Scientist: The target is a bacterial protein of the DUF5131 family, or possibly one domain of it. The site spans a β-strand edge, a neighboring helix and several loops, and the design is an 85-residue minibinder.

Target: MKGRIDYLKKLDAPVRFLSCEPLLEDLGTLDLSDIDWVIVGGESGNRARKVEKDWILNIKSQCDASTGTALFFKQWGTWSADGVKRSAKENGCLLDGKEYHAYPTPRKIKP

Starting binder: MVDFEEIKKKVKKILKKNLGIDFDGDVILEVFNSSEDLIYVSFQAGGKDLVEEAKDKKEAKKALKEILKLFKKYNLTIAVGVNLR

Modelled complex:
Amino acid sequence: MKGRIDYLKKLDAPVRFLSCEPLLEDLGTLDLSDIDWVIVGGESGNRARKVEKDWILNIKSQCDASTGTALFFKQWGTWSADGVKRSAKENGCLLDGKEYHAYPTPRKIKP
Amino acid sequence: MVDFEEIKKKVKKILKKNLGIDFDGDVILEVFNSSEDLIYVSFQAGGKDLVEEAKDKKEAKKALKEILKLFKKYNLTIAVGVNLR
Repeated sequence: MKGRIDYLKKLDAPVRFLSCEPLLEDLGTLDLSDIDWVIVGGESGNRARKVEKDWILNIKSQCDASTGTALFFKQWGTWSADGVKRSAKENGCLLDGKEYHAYPTPRKIKP
Repeated sequence: MVDFEEIKKKVKKILKKNLGIDFDGDVILEVFNSSEDLIYVSFQAGGKDLVEEAKDKKEAKKALKEILKLFKKYNLTIAVGVNLR
């Protein structure tokens, strides 16, 4: 069996999502076919590990290229793109000045 | 109006029936309400992801199927997912 993402795609669910929270590395190429939603966020807390903007942009570009895959960039967390620790509220959720809080269109599930 | 606490109780009952007491005290249901039309529930059980458990374990597969059927019965949208970390 090819893994948990492949198993997720087999489920008869109205929304299938990938959670990248916390995002701790560049995830490379993702197969977003049949994935409806991708949720991304940086780590919060005193021990938070640093997130890189390019990791988020890689995911965003793949969501943009994938028909029917919504991106939800939840928050920077404790580290923003400028490498400075702040509260998650101060760092916010703007990626190049814009919110990416898209929600998927649920699939209809027949009885 | 959807009663999320009642839904949590029903999900916990399904988990207890199929997976036993080990999931009872550690189930955390996150409700992610994005609009009037959509309600999202994320499943975490003691640091475990139910979808990941269901890949390999029959009891977890059965629990997940019952939860999906529950939400369908109430005409509620559920998002099911995996954590890539």

How do they meet?

Colleague: Every structure and binding outcome here is a computer prediction, not a measurement. The binder's third strand pairs with the target's edge, Val80, Val82 and Leu84 making backbone hydrogen bonds to target Val15, Phe17 and Ser19. Each mutant is compared with the parent, meaning the best design so far.

Scientist: What do K57L and R85N do? Binder Lys57, in the second helix, has no stable contact, while the terminal Arg85 rests on target Pro22 and Leu24.

Colleague: Predicted affinity rises, and this becomes the parent. Leu57 lies against target Tyr7 and Lys10, its backbone hydrogen-bonding to Tyr7, while Asn85 still touches Pro22. Leucine plausibly suits the aromatic ring better than lysine, though the mutations' effects cannot be separated.

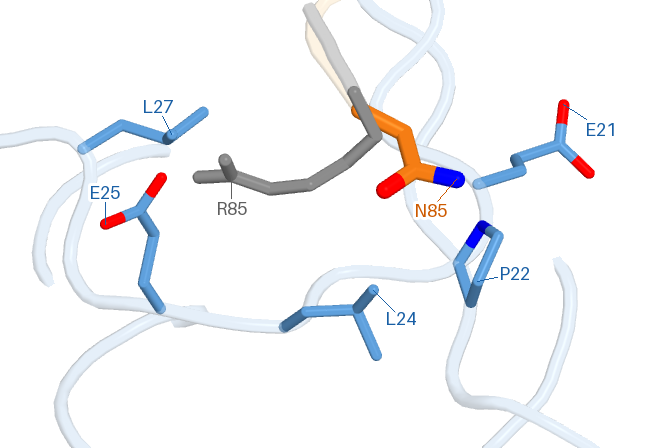
R85N near target Pro22 and Leu24, with the old side chain gray, the new one orange and target residues blue. Throughout, dashed lines are the polar contacts of just the one model drawn; a bond that most other predictions lack is treated as absent in the text.

Scientist: And Y40N with I78M? In the binder's sheet, Tyr40 touches target Val15, Tyr103, Pro104 and Pro106, and Ile78 touches Pro14.

Colleague: Predicted affinity is essentially unchanged, so the parent stays. Asn40 loses the tyrosine's contacts, while Met78 reaches target Ala13 as well as Pro14. Either the ring matters less than it appears to, or methionine compensates.

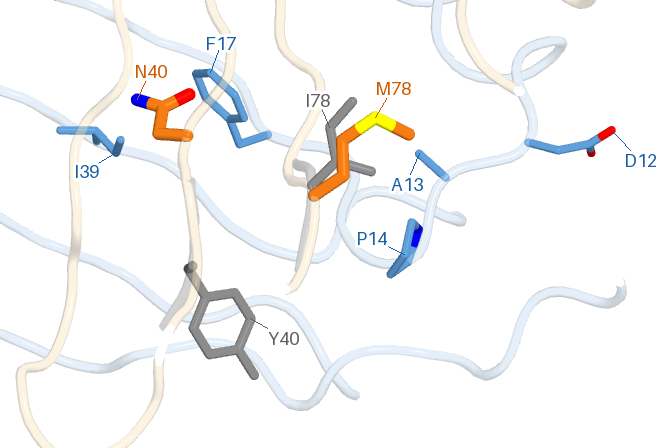
Y40N and I78M with target Ala13, Pro14 and Phe17, the old binder overlaid on the new pose.

Scientist: What about E53Y and A79M? Binder loop residue Glu53 has no lasting contact, and third-strand Ala79 faces target Val15, Phe17 and Trp37.

Colleague: The pair is predicted to strengthen binding, and both join the parent. Tyr53 also stays clear of the target, while Met79 meets the same hydrophobic residues as alanine. Its longer, flexible chain may fill that patch better, although Tyr53 could help indirectly.

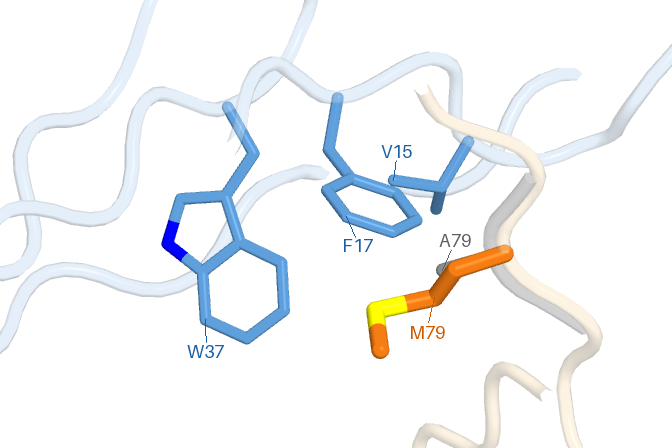
A79M beside target Val15, Phe17 and Trp37.

Scientist: Take S34D with A60N. Ser34, on the binder's first strand, touches target Tyr103, and Ala60, in its second helix, grazes target Leu11.

Colleague: Predicted affinity falls sharply. Asp34 leaves Tyr103, and although Asn60 hydrogen-bonds to target Tyr7, binder Glu30 loses its salt bridge to target Lys74. The new polar groups may not recover the cost of shedding water.

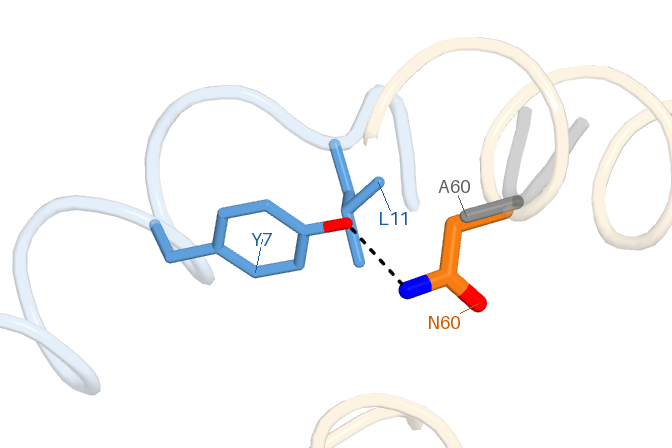
A60N with target Tyr7 and Leu11.

Scientist: How about V82L and L84N, along the binder's pairing edge? Val82 contacts target Arg4 and Leu8, and Leu84 sits among target Met1, Ile5, Leu18 and Leu27.

Colleague: The calculation strongly disfavors them. Backbone pairing survives and Leu82 adds target Ile5 and Leu18, but Asn84 trades its hydrophobic neighbors for target Cys20 and a hydrogen bond to the Pro22 backbone. Lost nonpolar burial is a likely cost, perhaps with crowding at 82.

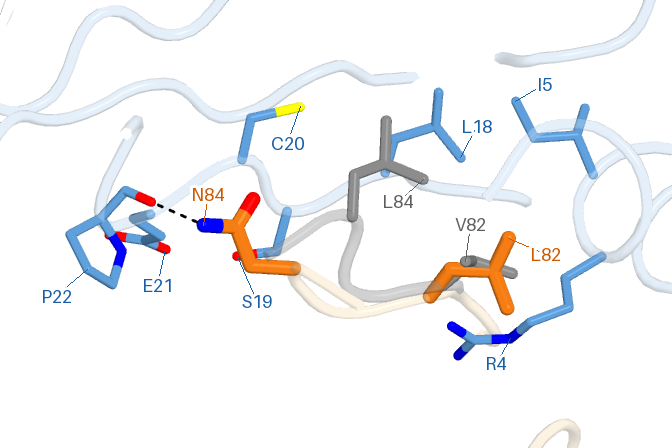
V82L and L84N among target Ile5, Leu18, Cys20 and Pro22.

Scientist: What happens with E30G and A54D? Binder Glu30, on the first strand, pairs with target Lys74 but lies near the like-charged Glu21. Binder loop residue Ala54 touches target Tyr7 and bonds to it through the backbone.

Colleague: Binding is predicted to weaken greatly. Neither new residue holds a contact. Glycine removes the salt bridge and may loosen the strand, while aspartate is probably a poor partner for the ring.

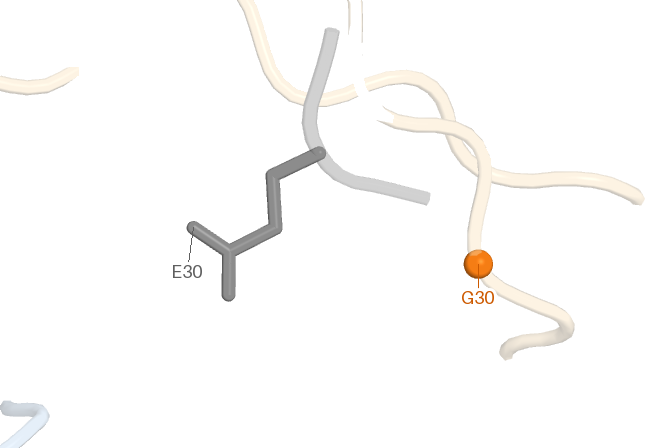
E30G, with the old binder overlaid on the new pose and no target residue near enough to draw.

Scientist: And S42W with V82G? Binder Ser42, on the second strand, touches target Phe17, while Val82 lies against target Arg4 and Leu8.

Colleague: Predicted affinity falls. Trp42 finds no partner beyond Phe17, and Gly82 keeps the backbone bonds but loses the side-chain packing. That suggests strand pairing needs support from side chains.

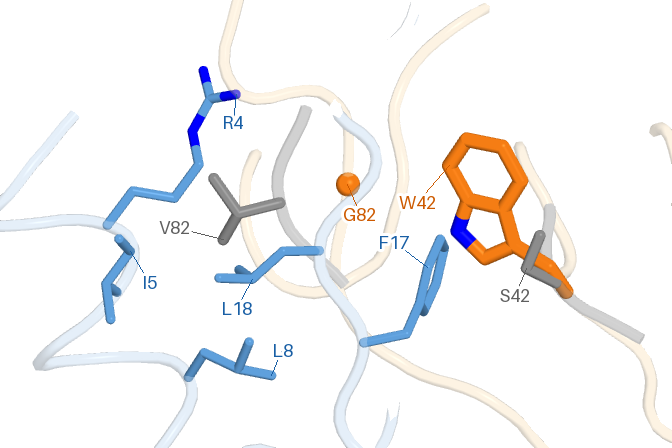
V82G and S42W with target Arg4, Leu8 and Phe17.

Scientist: S34F and L57Y put aromatics where binder Ser34 meets target Tyr103 and Leu57 meets target Tyr7 and Lys10. What follows?

Colleague: A large fall in predicted affinity. Phe34 still touches Tyr103, but binder Asn33 loses its backbone hydrogen bond to that residue. Tyr57 leaves Tyr7, contacting target Lys10 and Leu11. Either ring may be too bulky for the original fit.

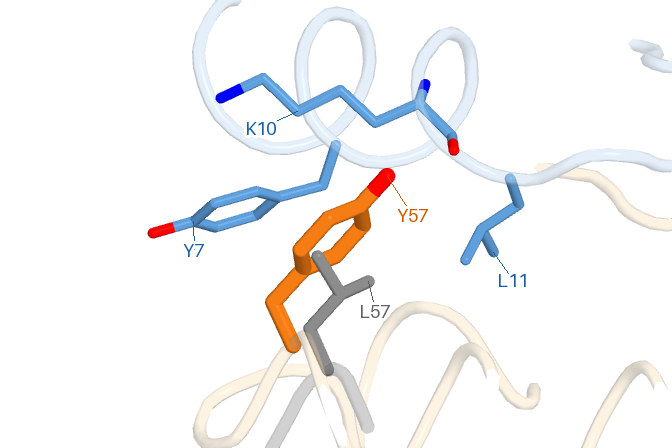
L57Y beside target Tyr7, Lys10 and Leu11.

Scientist: What of F43L and D56N? Binder Phe43, on the second strand, has no regular contact, and loop residue Asp56 only brushes target Tyr7.

Colleague: This mutant is disfavored by the calculation. Leu43 stays off the target and Asn56 still brushes Tyr7, so the contacts do not explain the result.

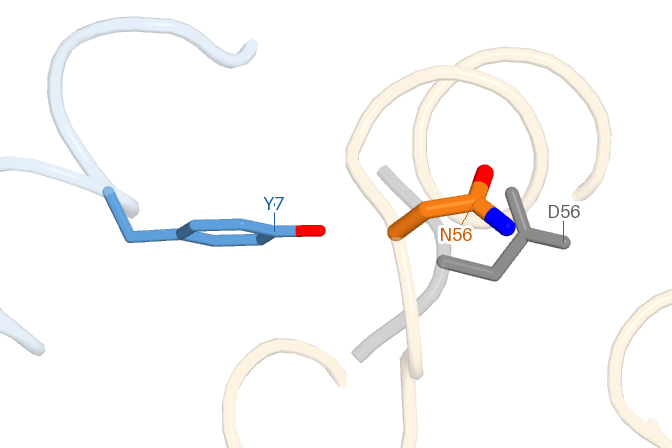
D56N near target Tyr7.

Scientist: Now S34D comes with V51I. Binder Ser34 touches target Tyr103, and loop residue Val51 touches target Arg4 and Leu8. How does that go?

Colleague: It is predicted to weaken binding. Asp34 keeps Tyr103 this time, while Ile51 shifts to target Tyr7 and Leu11, and binder Ala54 loses its hydrogen bond to Tyr7. The larger residue may displace the loop, though aspartate could contribute in both mutants carrying it.

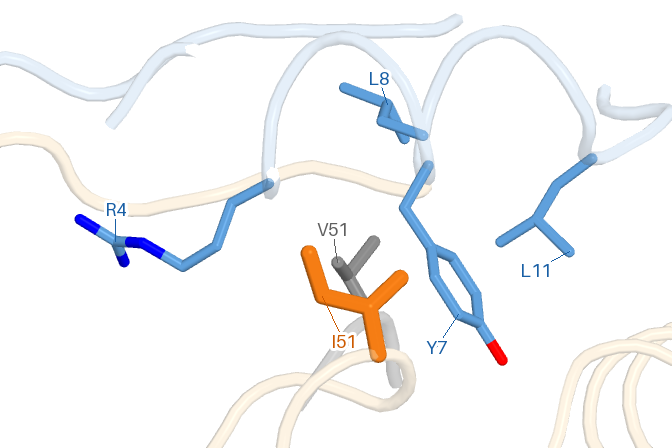
V51I with target Arg4, Tyr7, Leu8 and Leu11.

Scientist: And S42M with L64R? Binder Ser42 contacts target Phe17, and Leu64, in the second helix, covers target Leu11 and Ala13.

Colleague: Predicted affinity falls steeply. Met42 stays on Phe17, but Arg64 turns to target Asp12 and hydrogen-bonds to its backbone. That exposed polar contact probably cannot replace leucine's hydrophobic cover.

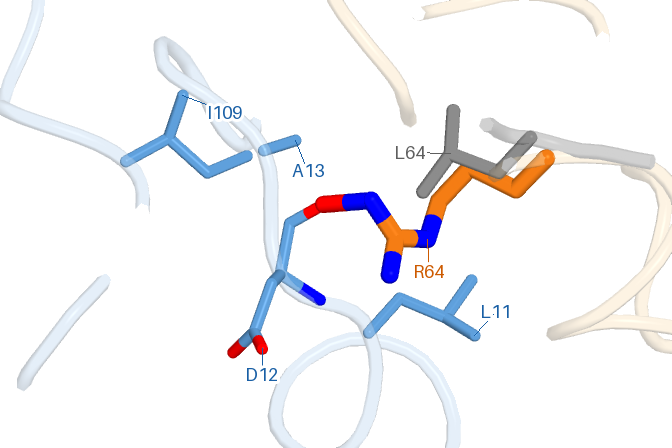
L64R near target Leu11, Asp12 and Ala13.

Scientist: Consider F32M and Y40W. Binder Phe32, on the first strand, lies against target Trp37, Ile39 and Phe72. Tyr40 spans target Val15, Tyr103 and two prolines, hydrogen-bonding to the Pro104 backbone.

Colleague: They are heavily disfavored by the calculation. Met32 retains only Trp37, and Trp40 only Pro104 and Pro106, without the hydrogen bond. Since the mutant with Asn40 is tolerated, I suspect the loss of Phe32 or tryptophan's bulk.

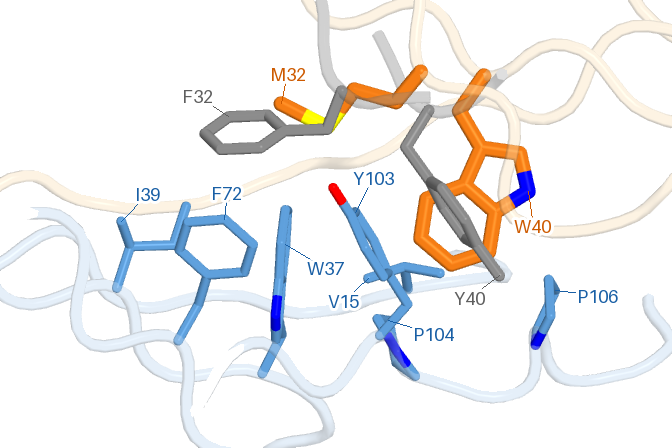
Y40W and F32M with target Trp37, Ile39, Phe72, Pro104 and Pro106.

Scientist: What about A54M and L84M? Binder Ala54 sits on target Tyr7, and Leu84 in the hydrophobic cluster around target Ile5 and Leu18.

Colleague: Predicted affinity falls. Yet Met54 adds target Leu11, and Met84 adds packing against target Ser19 and Cys20. The contacts offer no clear cause, though immobilizing two flexible side chains may carry a cost.

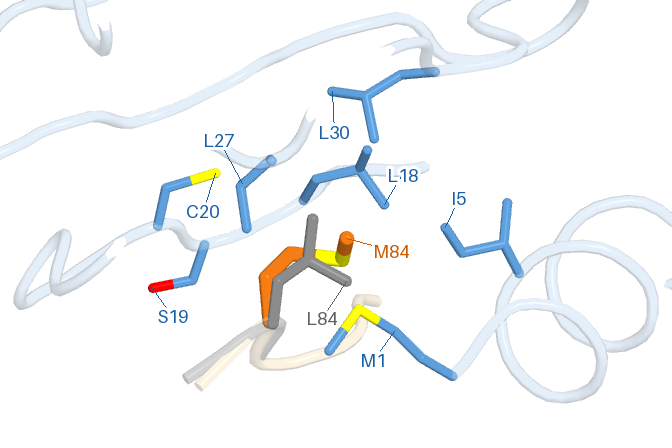
L84M among target Met1, Ile5, Leu18, Cys20 and Leu27.

Scientist: L57N and L68K both alter the binder's second helix, where Leu57 touches target Tyr7 and Lys10, and Leu68 touches target Pro14 and Ile109. The result?

Colleague: They are predicted to weaken binding substantially. Asn57 hardly reaches Tyr7. Lys68 keeps Ile109 and forms a salt bridge with target Asp12, but leaves Pro14. As with Arg64, reaching Asp12 seems not to repay lost nonpolar packing.

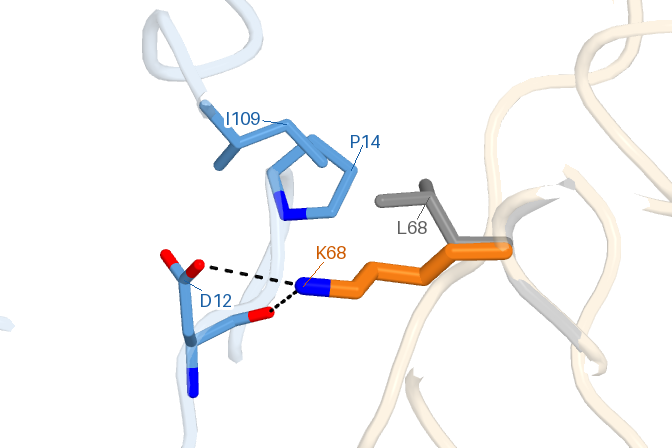
L68K with target Asp12, Pro14 and Ile109.

Scientist: And A54L with L57A? Both original binder residues rest against target Tyr7 and hydrogen-bond to it through their backbones.

Colleague: The calculation strongly disfavors the swap. Leu54 moves to target Leu11 and Ala57 loses contact, so neither holds Tyr7. The ring appears to fit best with the small residue at 54 and leucine at 57.

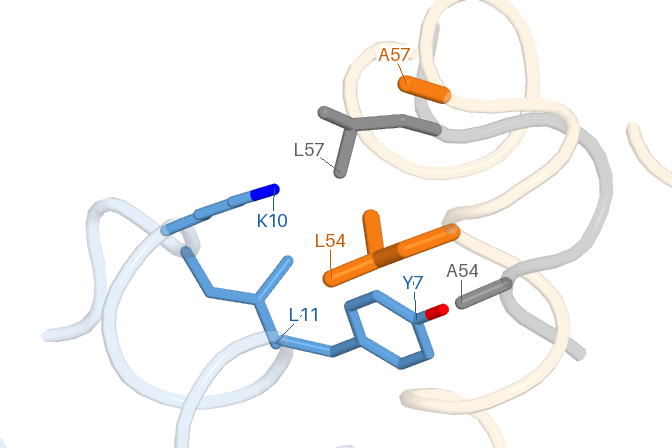
L57A and A54L beside target Tyr7, Lys10 and Leu11.

Scientist: How do V51F and A54M fare? In that binder loop, Val51 contacts target Arg4 and Leu8, and Ala54 contacts Tyr7.

Colleague: Predicted affinity falls a long way. Phe51 takes up Tyr7 in place of Arg4 and Leu8, and Met54 merely skims it. The loop probably lacks room for this much bulk against the target's helix.

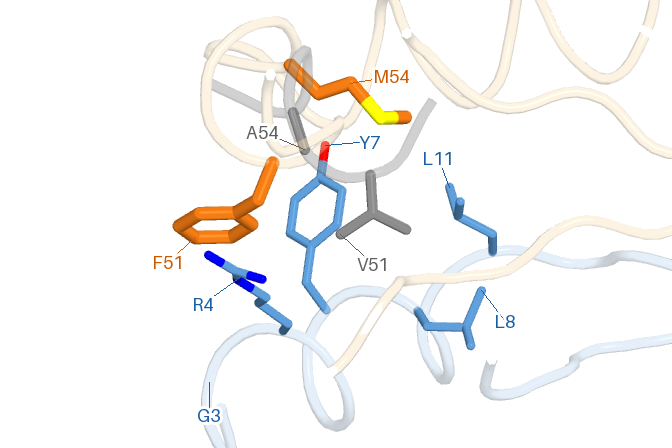
V51F and A54M with target Arg4, Tyr7 and Leu8.

Scientist: What about S34L and G81A? Binder Ser34 touches target Tyr103, and Gly81, in the pairing strand, lightly contacts target Leu8 and Phe17.

Colleague: Binding is predicted to weaken markedly. Leu34 keeps Tyr103 and Ala81 presses on Phe17, but binder Glu30 loses target Lys74 and Phe32 loses target Ile39. Added bulk at either position may shift the sheet.

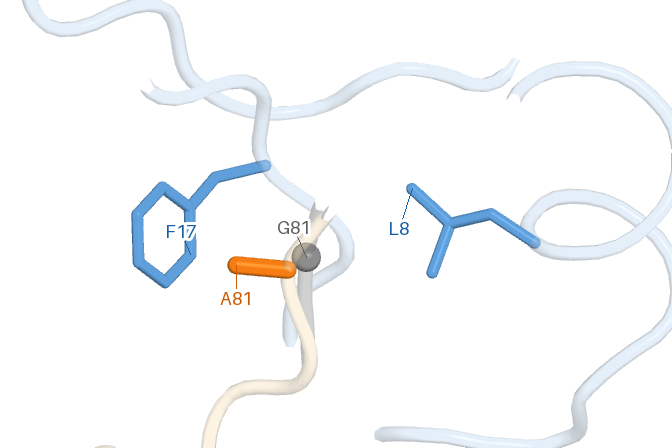
G81A near target Leu8 and Phe17.

Scientist: And S42M with L84A? Binder Ser42 meets target Phe17, while Leu84 meets target Met1, Ile5, Leu18 and Leu27.

Colleague: That pair is strongly disfavored by the calculation. Met42 extends to target Trp37 and Ile39, but Ala84 packs only against Met1 and Cys20. An underfilled cluster is a plausible cause, although both mutants with Met42 fare badly, so it may share the blame.

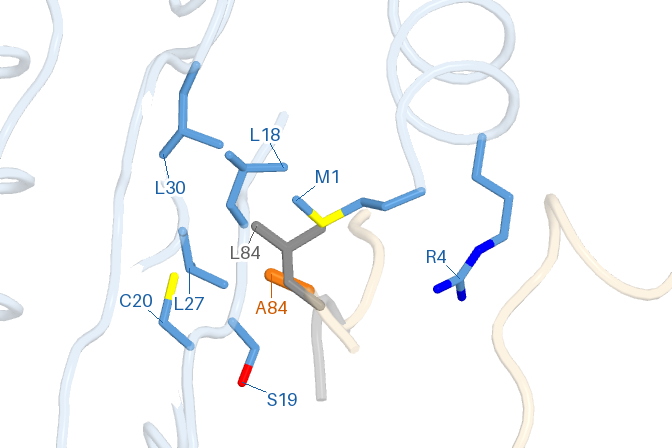
L84A with target Met1, Leu18, Cys20 and Leu27.

Scientist: What do K72Y and M79F do? Binder Lys72, in the second helix, has no persistent contact in the parent, and Met79 covers target Val15, Phe17 and Trp37.

Colleague: Predicted affinity falls sharply. Tyr72 reaches target Pro111 and Phe79 adds target Pro104, but binder Glu30 and Phe32 again lose Lys74 and Ile39. A rigid ring may wedge the surfaces apart where methionine can adapt.

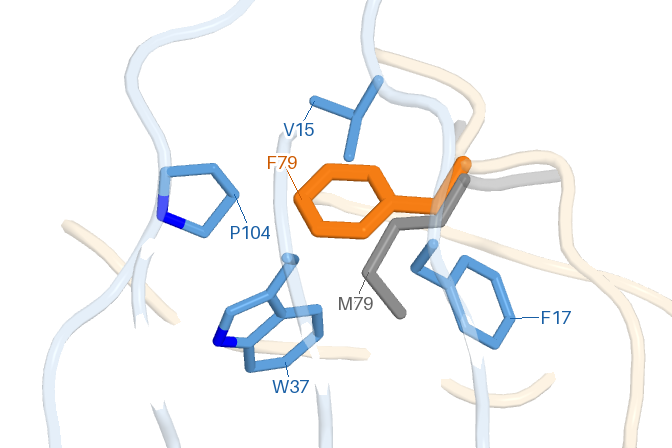
M79F among target Val15, Phe17, Trp37 and Pro104.

Scientist: Which design comes out best overall?

Colleague: The parent carrying E53Y, K57L, A79M and R85N. Its predicted affinity is far above that of the starting binder, and its interface is modelled with confidence.

Final binder: MVDFEEIKKKVKKILKKNLGIDFDGDVILEVFNSSEDLIYVSFQAGGKDLVEYAKDLKEAKKALKEILKLFKKYNLTIMVGVNLN

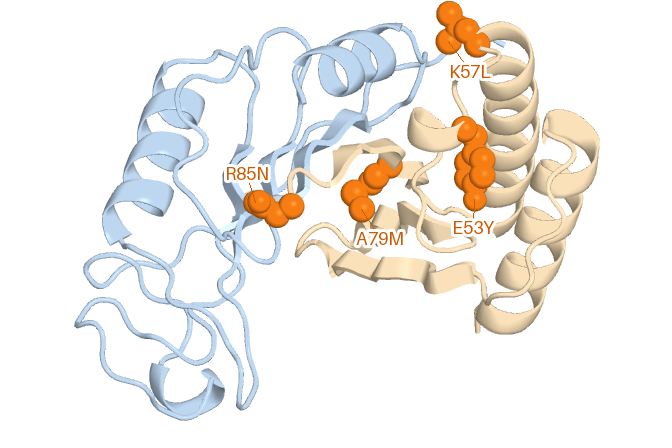
The final complex, with the target pale blue, the binder pale orange and side chains that differ from the start as orange spheres.

Scientist: So what does this target want from a binder?

Colleague: The predictions favor backbone pairing with target Val15, Phe17 and Ser19, flanked by closely fitted hydrophobic side chains. On one side, that means binder Val82 against target Arg4 and Leu8, Leu84 among target Ile5, Leu18 and Leu27, a small Ala54 with Leu57 around target Tyr7, and Leu64 and Leu68 over target Leu11, Ala13 and Pro14. On the other, it means a flexible Met79 and an aromatic Phe32 around target Trp37, with binder Glu30 near target Lys74.

They disfavor polar or charged replacements for those leucines, shrinking binder positions 57, 82 or 84, and extra bulk at 34, 42, 51, 54 or 81. Because the mutations come in pairs, each preference is an inference, but throughout the predictions, a side chain's fit appears to matter more than how many residues it touches.